The target was the bacterial methionine import ATP-binding protein MetN 2.

Target sequence: MIFQHFNLMHTRTVAQNVAFSLKAAGWERSKIAPRVAEILTLVGLADKADRFPVQLSGGQKQRVGIARAIANHPDVLLCDEPTSALDLETSATILALLRQINAQLGITIVLITHEMNVIKSICDRVAVMSGGKVVESGEVFDVFAHPQHAFTQQLVSHTLNLTLPERLREHLPGQLLKILFIGDSAEQPVLSEVAIKFGVAVNILHGKIEYIGERALAF

Starting minibinder sequence: MSEAERRAHVEAILELMRERRRVQEEAAARAFLEEALREPNPIIVIHAAPEGSPRYRRLMRLLGQ

Co-folded model of the target and the binder:
Amino acid sequence: MIFQHFNLMHTRTVAQNVAFSLKAAGWERSKIAPRVAEILTLVGLADKADRFPVQLSGGQKQRVGIARAIANHPDVLLCDEPTSALDLETSATILALLRQINAQLGITIVLITHEMNVIKSICDRVAVMSGGKVVESGEVFDVFAHPQHAFTQQLVSHTLNLTLPERLREHLPGQLLKILFIGDSAEQPVLSEVAIKFGVAVNILHGKIEYIGERALAF
Amino acid sequence: MSEAERRAHVEAILELMRERRRVQEEAAARAFLEEALREPNPIIVIHAAPEGSPRYRRLMRLLGQ
């Protein structure tokens, strides 16, 4: 489990902090050191194994917390506000690490956050809560494209007005039935492809997604 | 993961959210977690803040509330 505040043992090194979770799980002593080394390499701290928490940046402390949490092969990694104490650049590197852990280790990640940028950047499914109640949930794309609850609409409207250029750079329309122009200049002339496939001359059905897709071209 | 393991994870997550005052009505949150954790290795998020917290107030200011 990862918290926004690092619960590291200040009297123990980085390696000893990670080893603690393995010892608590009853790992054989001979297997602990190799596992710690493997995990520290994964989180980019192989060269910090003998350091103490006071010698680490906030981002490095968070990586130690992640390393300790994943060392014992958990099914689920629970992250409570994992980036709220970090600057924007450091937050991005931690989120990239979490994506890597999910992809390479097959660990389910559950994030609890109030930051919409976290949701936009790495998540598959979202539950939006207001007043301690789930007001809307679903796949992240669907919630952003078709927010139903007034609170969700406000969150998405605020976020998309501020972050649409970055979202356009990262996402190709994989599951898009409607045409979201990802002005993603990195890979494809998405505007040209949309114009060919859905053409403004393609009949916009009565209230159907293609008509909305032309409004999305106004990005 | 087995059905029993999934249910155990759901209840552990809800317990944490309860301790952090992130949830008051659990039925919809439980249903969401049970469905989401059936997927192989998802990354899922719960967008919640403690009501009345500094983070909640900051979020509401950003939304023009």
């Amino acid at each position: 489990m990862i918290f926004q505040h690092f619960n590291l043992m200040h009297t123990r090194t980085v390696a000893q902090n990670v080893a603690f979770s393995l010892k608590a799980a009853g790992w054989e002593r001979s297997k602990i050191a190799p596992r710690v080394a493997e995990i520290l390499t994964l989180v980019g701290l192989a060269d910090k194994a003998d350091r103490f928490p006071v010698q680490l940046s906030g981002g490095q402390k968070q990586r130690v917390g992640i390393a300790r949490a994943i060392a014992n092969h958990p099914d689920v990694l629970l992250c409570d506000e994992p980036t709220s104490a970090l600057d924007l650049e450091t937050s991005a590197t931690i989120l990239a690490l979490l994506r890597q852990i999910n992809a390479q280790l097959g660990i389910t990640i559950v994030l609890i956050t109030h930051e919409m940028n976290v949701i936009k950047s790495i998540c598959d499914r979202v539950a939006v809560m207001s007043g301690g109640k789930v007001v809307e949930s679903g796949e992240v794309f669907d919630v952003f494209a078709h927010p139903q609850h007034a609170f969700t609409q406000q969150l998405v409207s605020h976020t998309l007005n501020l972050t649409l250029p970055e979202r356009l750079r990262e996402h190709l329309p994989g599951q898009l039935l409607k045409i979201l122009f990802i002005g993603d200049s990195a890979e494809q002339p998405v505007l040209s492809e949309v114009a060919i496939k859905f053409g403004v001359a393609v009949n916009i059905l009565h209230g159907k997604i293609e008509y909305i897709g032309e409004r999305a071209l106004a990005f | 993961m087995s059905e029993a393991e999934r249910r155990a994870h759901v209840e552990a997550i809800l317990e944490l959210m309860r301790e952090r005052r992130r949830v008051q009505e659990e039925a919809a949150a439980r249903a969401f977690l049970e469905e989401a954790l059936r997927e192989p290795n998802p990354i899922i998020v719960i967008h919640a803040a403690p009501e009345g917290s500094p983070r909640y107030r900051r979020l509401m200011r950003l939304l023009g509330q």

All structures and binding changes described here were predicted by computation, not observed in experiments.

## Step 1: Positions 25 and 44

The starting binder served as the first template. Mutating its Glu25 to Gln and Ile44 to Trp reduced predicted binding, and both mutations were dropped. Ile44 had lain in the binder's strand, hydrogen bonded to the backbone of target Ile109 and Leu111, with its side chain against Val110. Loop residue Glu25 had met target Gly132 and Lys133. The variant could not be placed reliably. Tryptophan may have crowded the strand pairing, but neither mutation was tested alone.

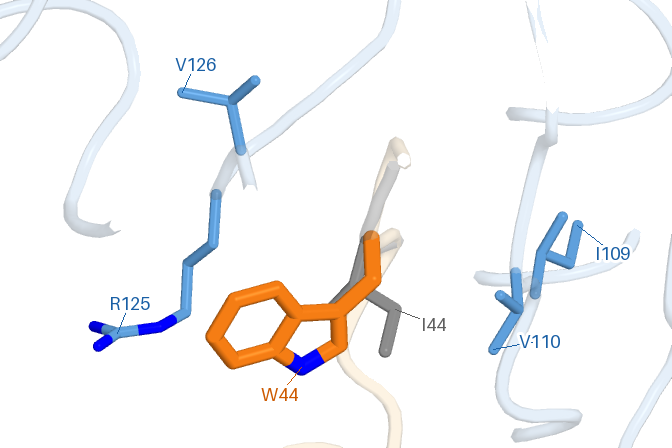
Binder Ile44 to Trp, with the old side chain in gray, the new one in orange, and target Ile109, Val110, Arg125 and Val126 in blue. These views use one predicted model apiece and draw its polar contacts as dashes; only those that persist from model to model count as bonds in the text.

## Step 2: Positions 23 and 29

Changing binder Val23 to Asp and Ala29 to Phe was expected to hurt, so the template stayed. Val23, in a loop, had rested on target Met129, while Ala29 in the second helix had only grazed target Val134. No dependable model of the complex emerged. A charge beside nonpolar methionine, or the added aromatic bulk, could have been responsible.

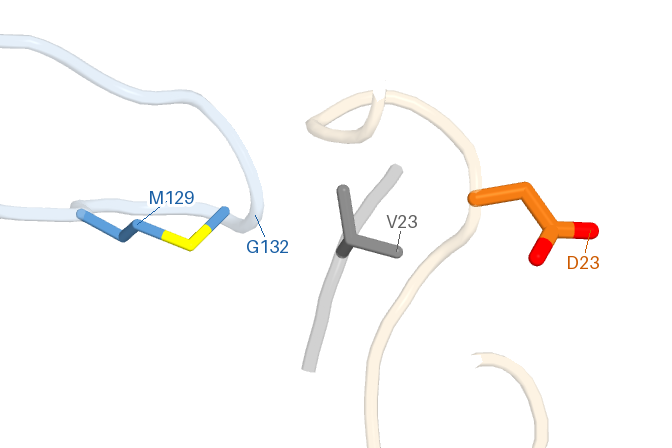
Binder Val23 to Asp, overlaid on the template's pose, near target Met129 and Gly132.

## Step 3: Position 22

Mutation of binder Arg22 to Tyr was predicted to boost binding greatly, and this variant became the template. The loop arginine had formed salt bridges with target Asp80 and Glu81 and touched Ile112. Tyrosine gave up those bridges but hydrogen bonded to Asp80 and lay against both Asp80 and Ile112. A ring tipped with a hydroxyl probably suited this partly acidic, partly nonpolar patch better than a flexible, charged chain.

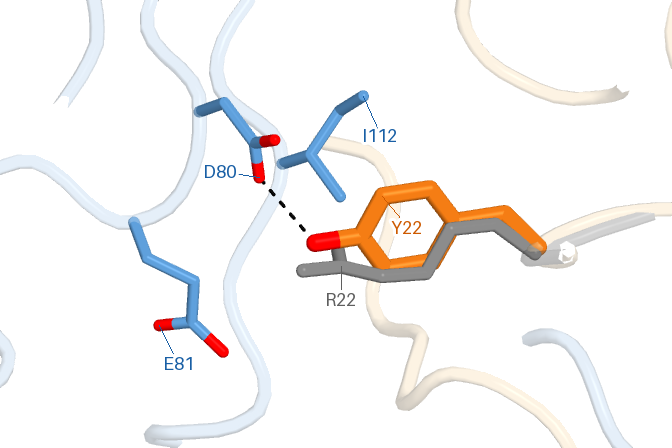
Binder Arg22 to Tyr beside target Asp80, Glu81 and Ile112.

## Step 4: Positions 46 and 55

With binder Ile46 to Lys and Arg55 to Val, the modelled interface deteriorated sharply, and the pair was discarded. Lys46 preserved the strand's backbone bonds to target Leu111 and Thr113 and its contact with Met129, but burying a charge there was plausibly costly. In the third helix, Val55 still touched target His114 but lacked arginine's salt bridge to Glu81. This step could not separate the two effects.

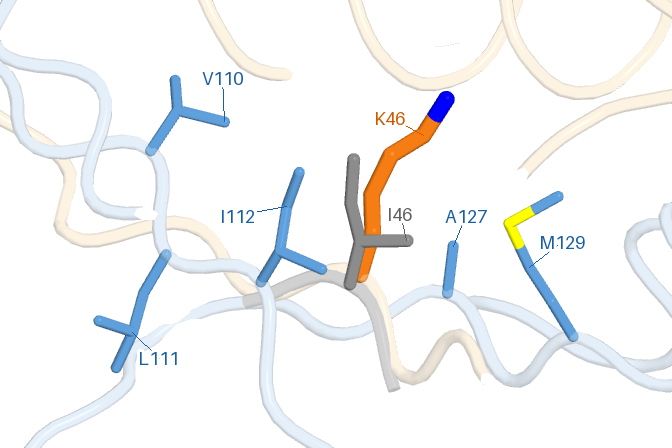
Binder Ile46 to Lys among target Val110, Leu111, Ile112, Ala127 and Met129.

## Step 5: Position 63

Binder Leu63 to Tyr, in the third helix, left predicted binding essentially unchanged and was not kept. Both side chains nestled against target Phe151, Gln154, Leu155 and His158. Tyrosine added a hydrogen bond to His158 while the backbone of binder Leu62 lost its own, so the changes may have cancelled.

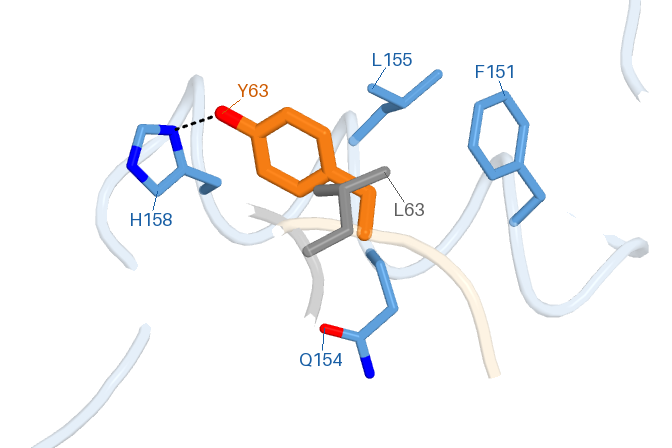
Binder Leu63 to Tyr with target Phe151, Gln154, Leu155 and His158.

## Step 6: Position 28

In the binder's second helix, Ala28 to Ser was predicted to be harmless but no help, and alanine remained. Serine maintained the contact with target Val134 and hydrogen bonded to its backbone, while binder Phe32 lost touch with target Arg125. The new bond may merely have replaced one to water.

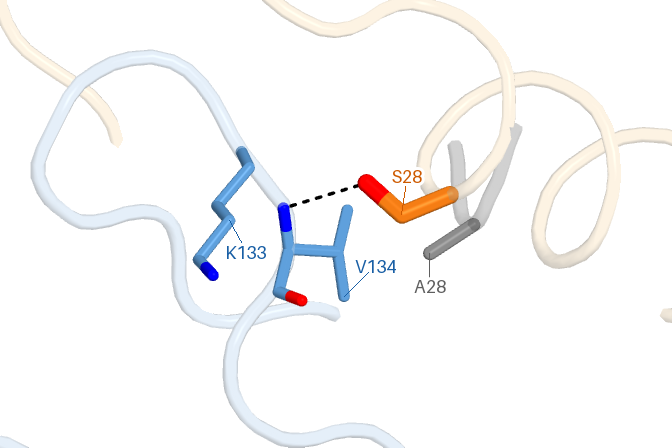
Binder Ala28 to Ser next to target Lys133 and Val134.

## Step 7: Positions 45 and 55

Together, binder Val45 to Gly and Arg55 to Glu improved predicted binding, and both entered the template. Gly45 retained the strand's backbone bonds to target Arg125 and Ala127 but lost valine's contacts with Leu111, Ile119 and Cys123. Glu55 stayed against target His114, with a like charge now facing Glu81 in place of the salt bridge. Although binder Ile46 gained contact with target Ile112, these mostly unfavorable-looking changes did not explain the gain, and neither mutation could be credited alone.

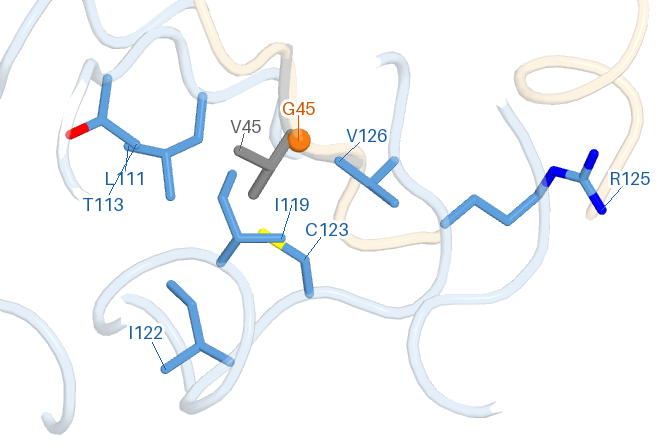
Binder Val45 to Gly amid target residues including Leu111, Ile119, Cys123 and Arg125.

## Step 8: Positions 20 and 47

Binder Arg20 to Thr combined with His47 to Asn was predicted to diminish binding and was rejected. In the first helix, threonine lost arginine's salt bridge to target Asp80 and scarcely reached Gln4. In the strand, Asn47 kept the backbone pairing and made new contacts with target Thr113 and Ile119, but lacked histidine's packing against His114, Phe151 and Leu155. Either loss could have mattered.

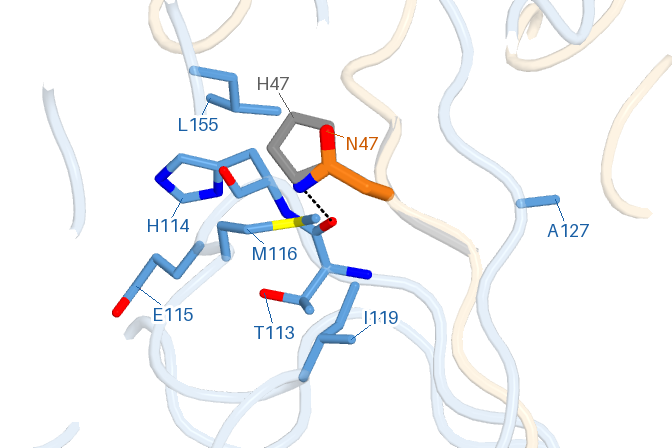
Binder His47 to Asn near target Thr113, His114, Met116, Ile119 and Leu155.

## Step 9: Position 9

Changing His9 to Asn in the binder's first helix made little difference to predicted binding, so histidine stayed. Asparagine still touched target Val76 and exchanged Asp75 for the target's Met1, apparently an even trade.

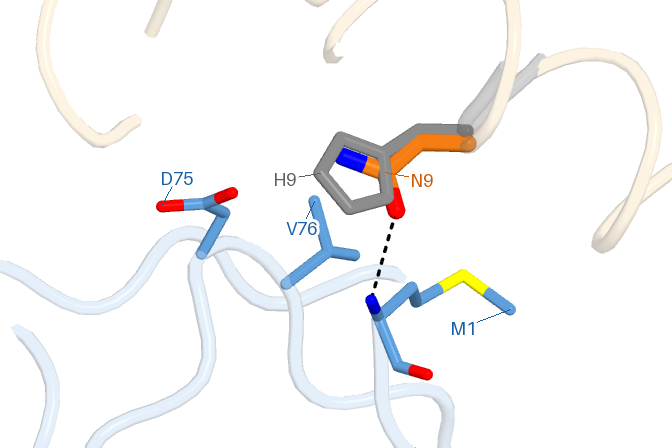
Binder His9 to Asn with target Met1, Asp75 and Val76.

## Step 10: Position 55

Binder Glu55 to Thr was expected neither to help nor to hurt, and was not adopted. Threonine removed the negative charge near target Glu81 while still contacting His114, which suggested that repulsion at this site had cost little.

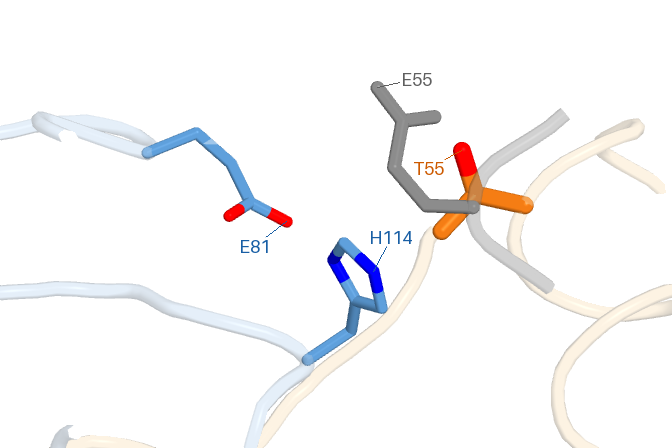
Binder Glu55 to Thr beside target Glu81 and His114.

## Step 11: Position 35

After mutation of Glu35 to Asp in the binder's second helix, predicted binding was about the same, and the template stood. Glutamate had only brushed target Arg125, whereas aspartate formed a salt bridge with it. Competition from water often makes such bridges worth little, and may have done so here.

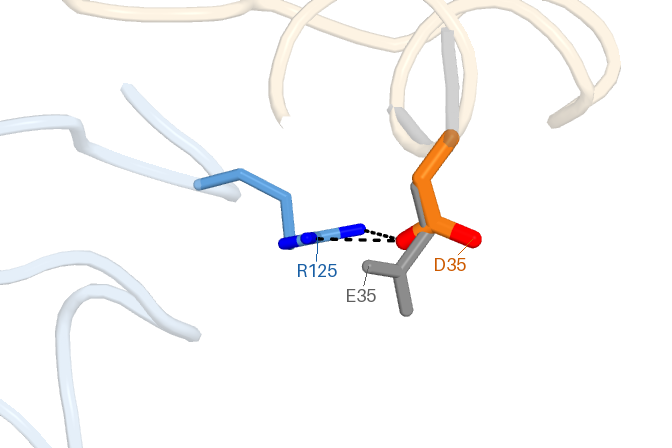
Binder Glu35 to Asp near target Arg125.

## Step 12: Position 16

Leu16 to Phe, in the binder's first helix, was predicted to be neutral and was set aside. The ring kept leucine's contacts with target Phe3 and Leu78 and extended to Asp80 and Ile112. However, binder Ile13 and Arg20 lost their packing against target Leu78 and Asp80, respectively, perhaps offsetting the extra reach.

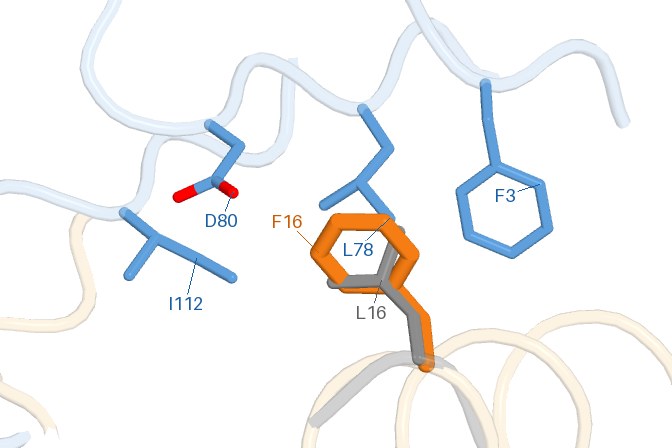
Binder Leu16 to Phe among target Phe3, Leu78, Asp80 and Ile112.

## Step 13: Positions 24 and 25

The binder loop mutations Gln24 to Lys and Glu25 to Asp left predicted binding roughly level, and neither was retained. Asp25 no longer touched target Lys133, but both positions kept their backbone hydrogen bonds to target Gly132. Reliance on the main chain probably explained this tolerance.

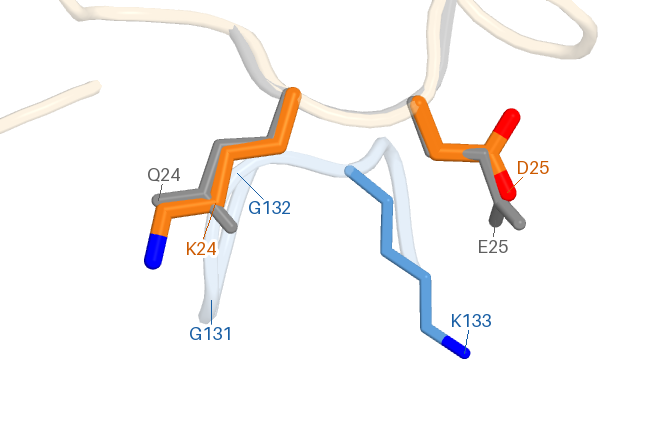
Binder Gln24 to Lys and Glu25 to Asp alongside target Gly131, Gly132 and Lys133.

## Step 14: Position 59

Mutating Leu59 to Glu in the binder's third helix had no clear effect on predicted binding, so leucine remained. It had only skimmed target His114, Phe151 and Leu155, and glutamate settled against Phe151. The position seemed peripheral enough to accept a charge.

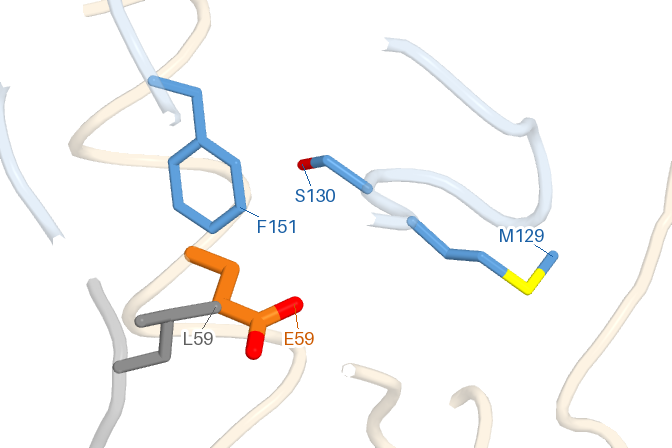
Binder Leu59 to Glu, with the template overlaid on the new pose, near target Met129, Ser130 and Phe151.

## Step 15: Positions 16 and 51

With binder Leu16 to Tyr and Glu51 to Leu, the modelled interface improved, and both were kept. Tyr16 contacted target Gln4, Leu78, Asp80 and Ile112. Like phenylalanine, it cost binder Ile13 and Arg20 some packing, but its hydroxyl also hydrogen bonded to Asp80. Leu51 lay against target Gly131 and Gly132 from a loop where glutamate had found no lasting partner. The hydroxyl, the loop contact or both could have supplied the gain.

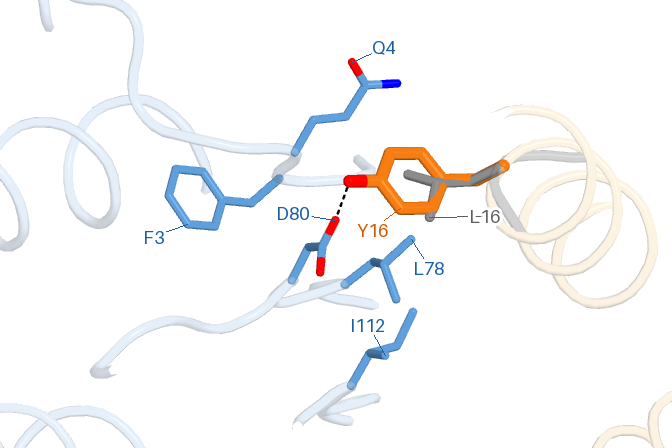
Binder Leu16 to Tyr with target Phe3, Gln4, Leu78, Asp80 and Ile112.

## The resulting design

The best design, with predicted binding far better than at the start, carried Leu16 to Tyr, Arg22 to Tyr, Val45 to Gly, Glu51 to Leu and Arg55 to Glu.

Final sequence: MSEAERRAHVEAILEYMRERRYVQEEAAARAFLEEALREPNPIIGIHAAPLGSPEYRRLMRLLGQ

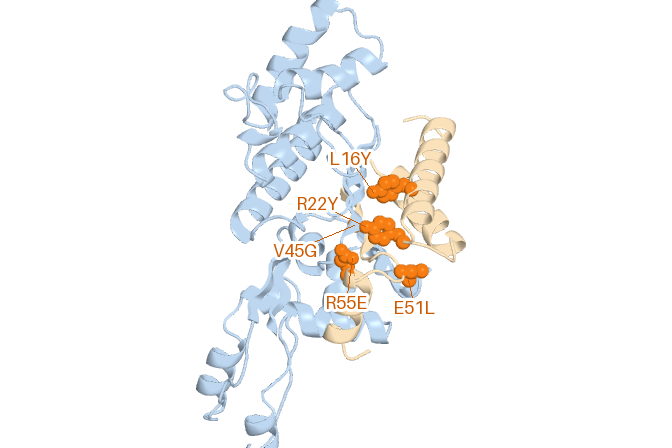
The final complex, with the target in pale blue, the binder in pale orange and side chains that differ from the start as orange spheres.

The predictions favored a binder whose residues 42 to 48 paired through their backbone with target residues 109 to 114 on one side and 124 to 129 on the other. The best design held nonpolar Ile44 and Ile46 and the ring of His47 there, while position 45 needed no side chain. At target Asp80 and Ile112, the predictions favored an aromatic ring able to donate a hydrogen bond, clearly at binder position 22 and possibly at 16. Binder Arg20 supplied a salt bridge, and Val23, Phe32, Leu51 and Leu63 added nonpolar contacts.

The changes to avoid, each seen only alongside another mutation, were great bulk at binder position 44, charge at 23 or 46 near target Met129, and smaller polar residues at 20 and 47. Extra polar bonds from binder positions 28, 35 and 63 brought no predicted benefit.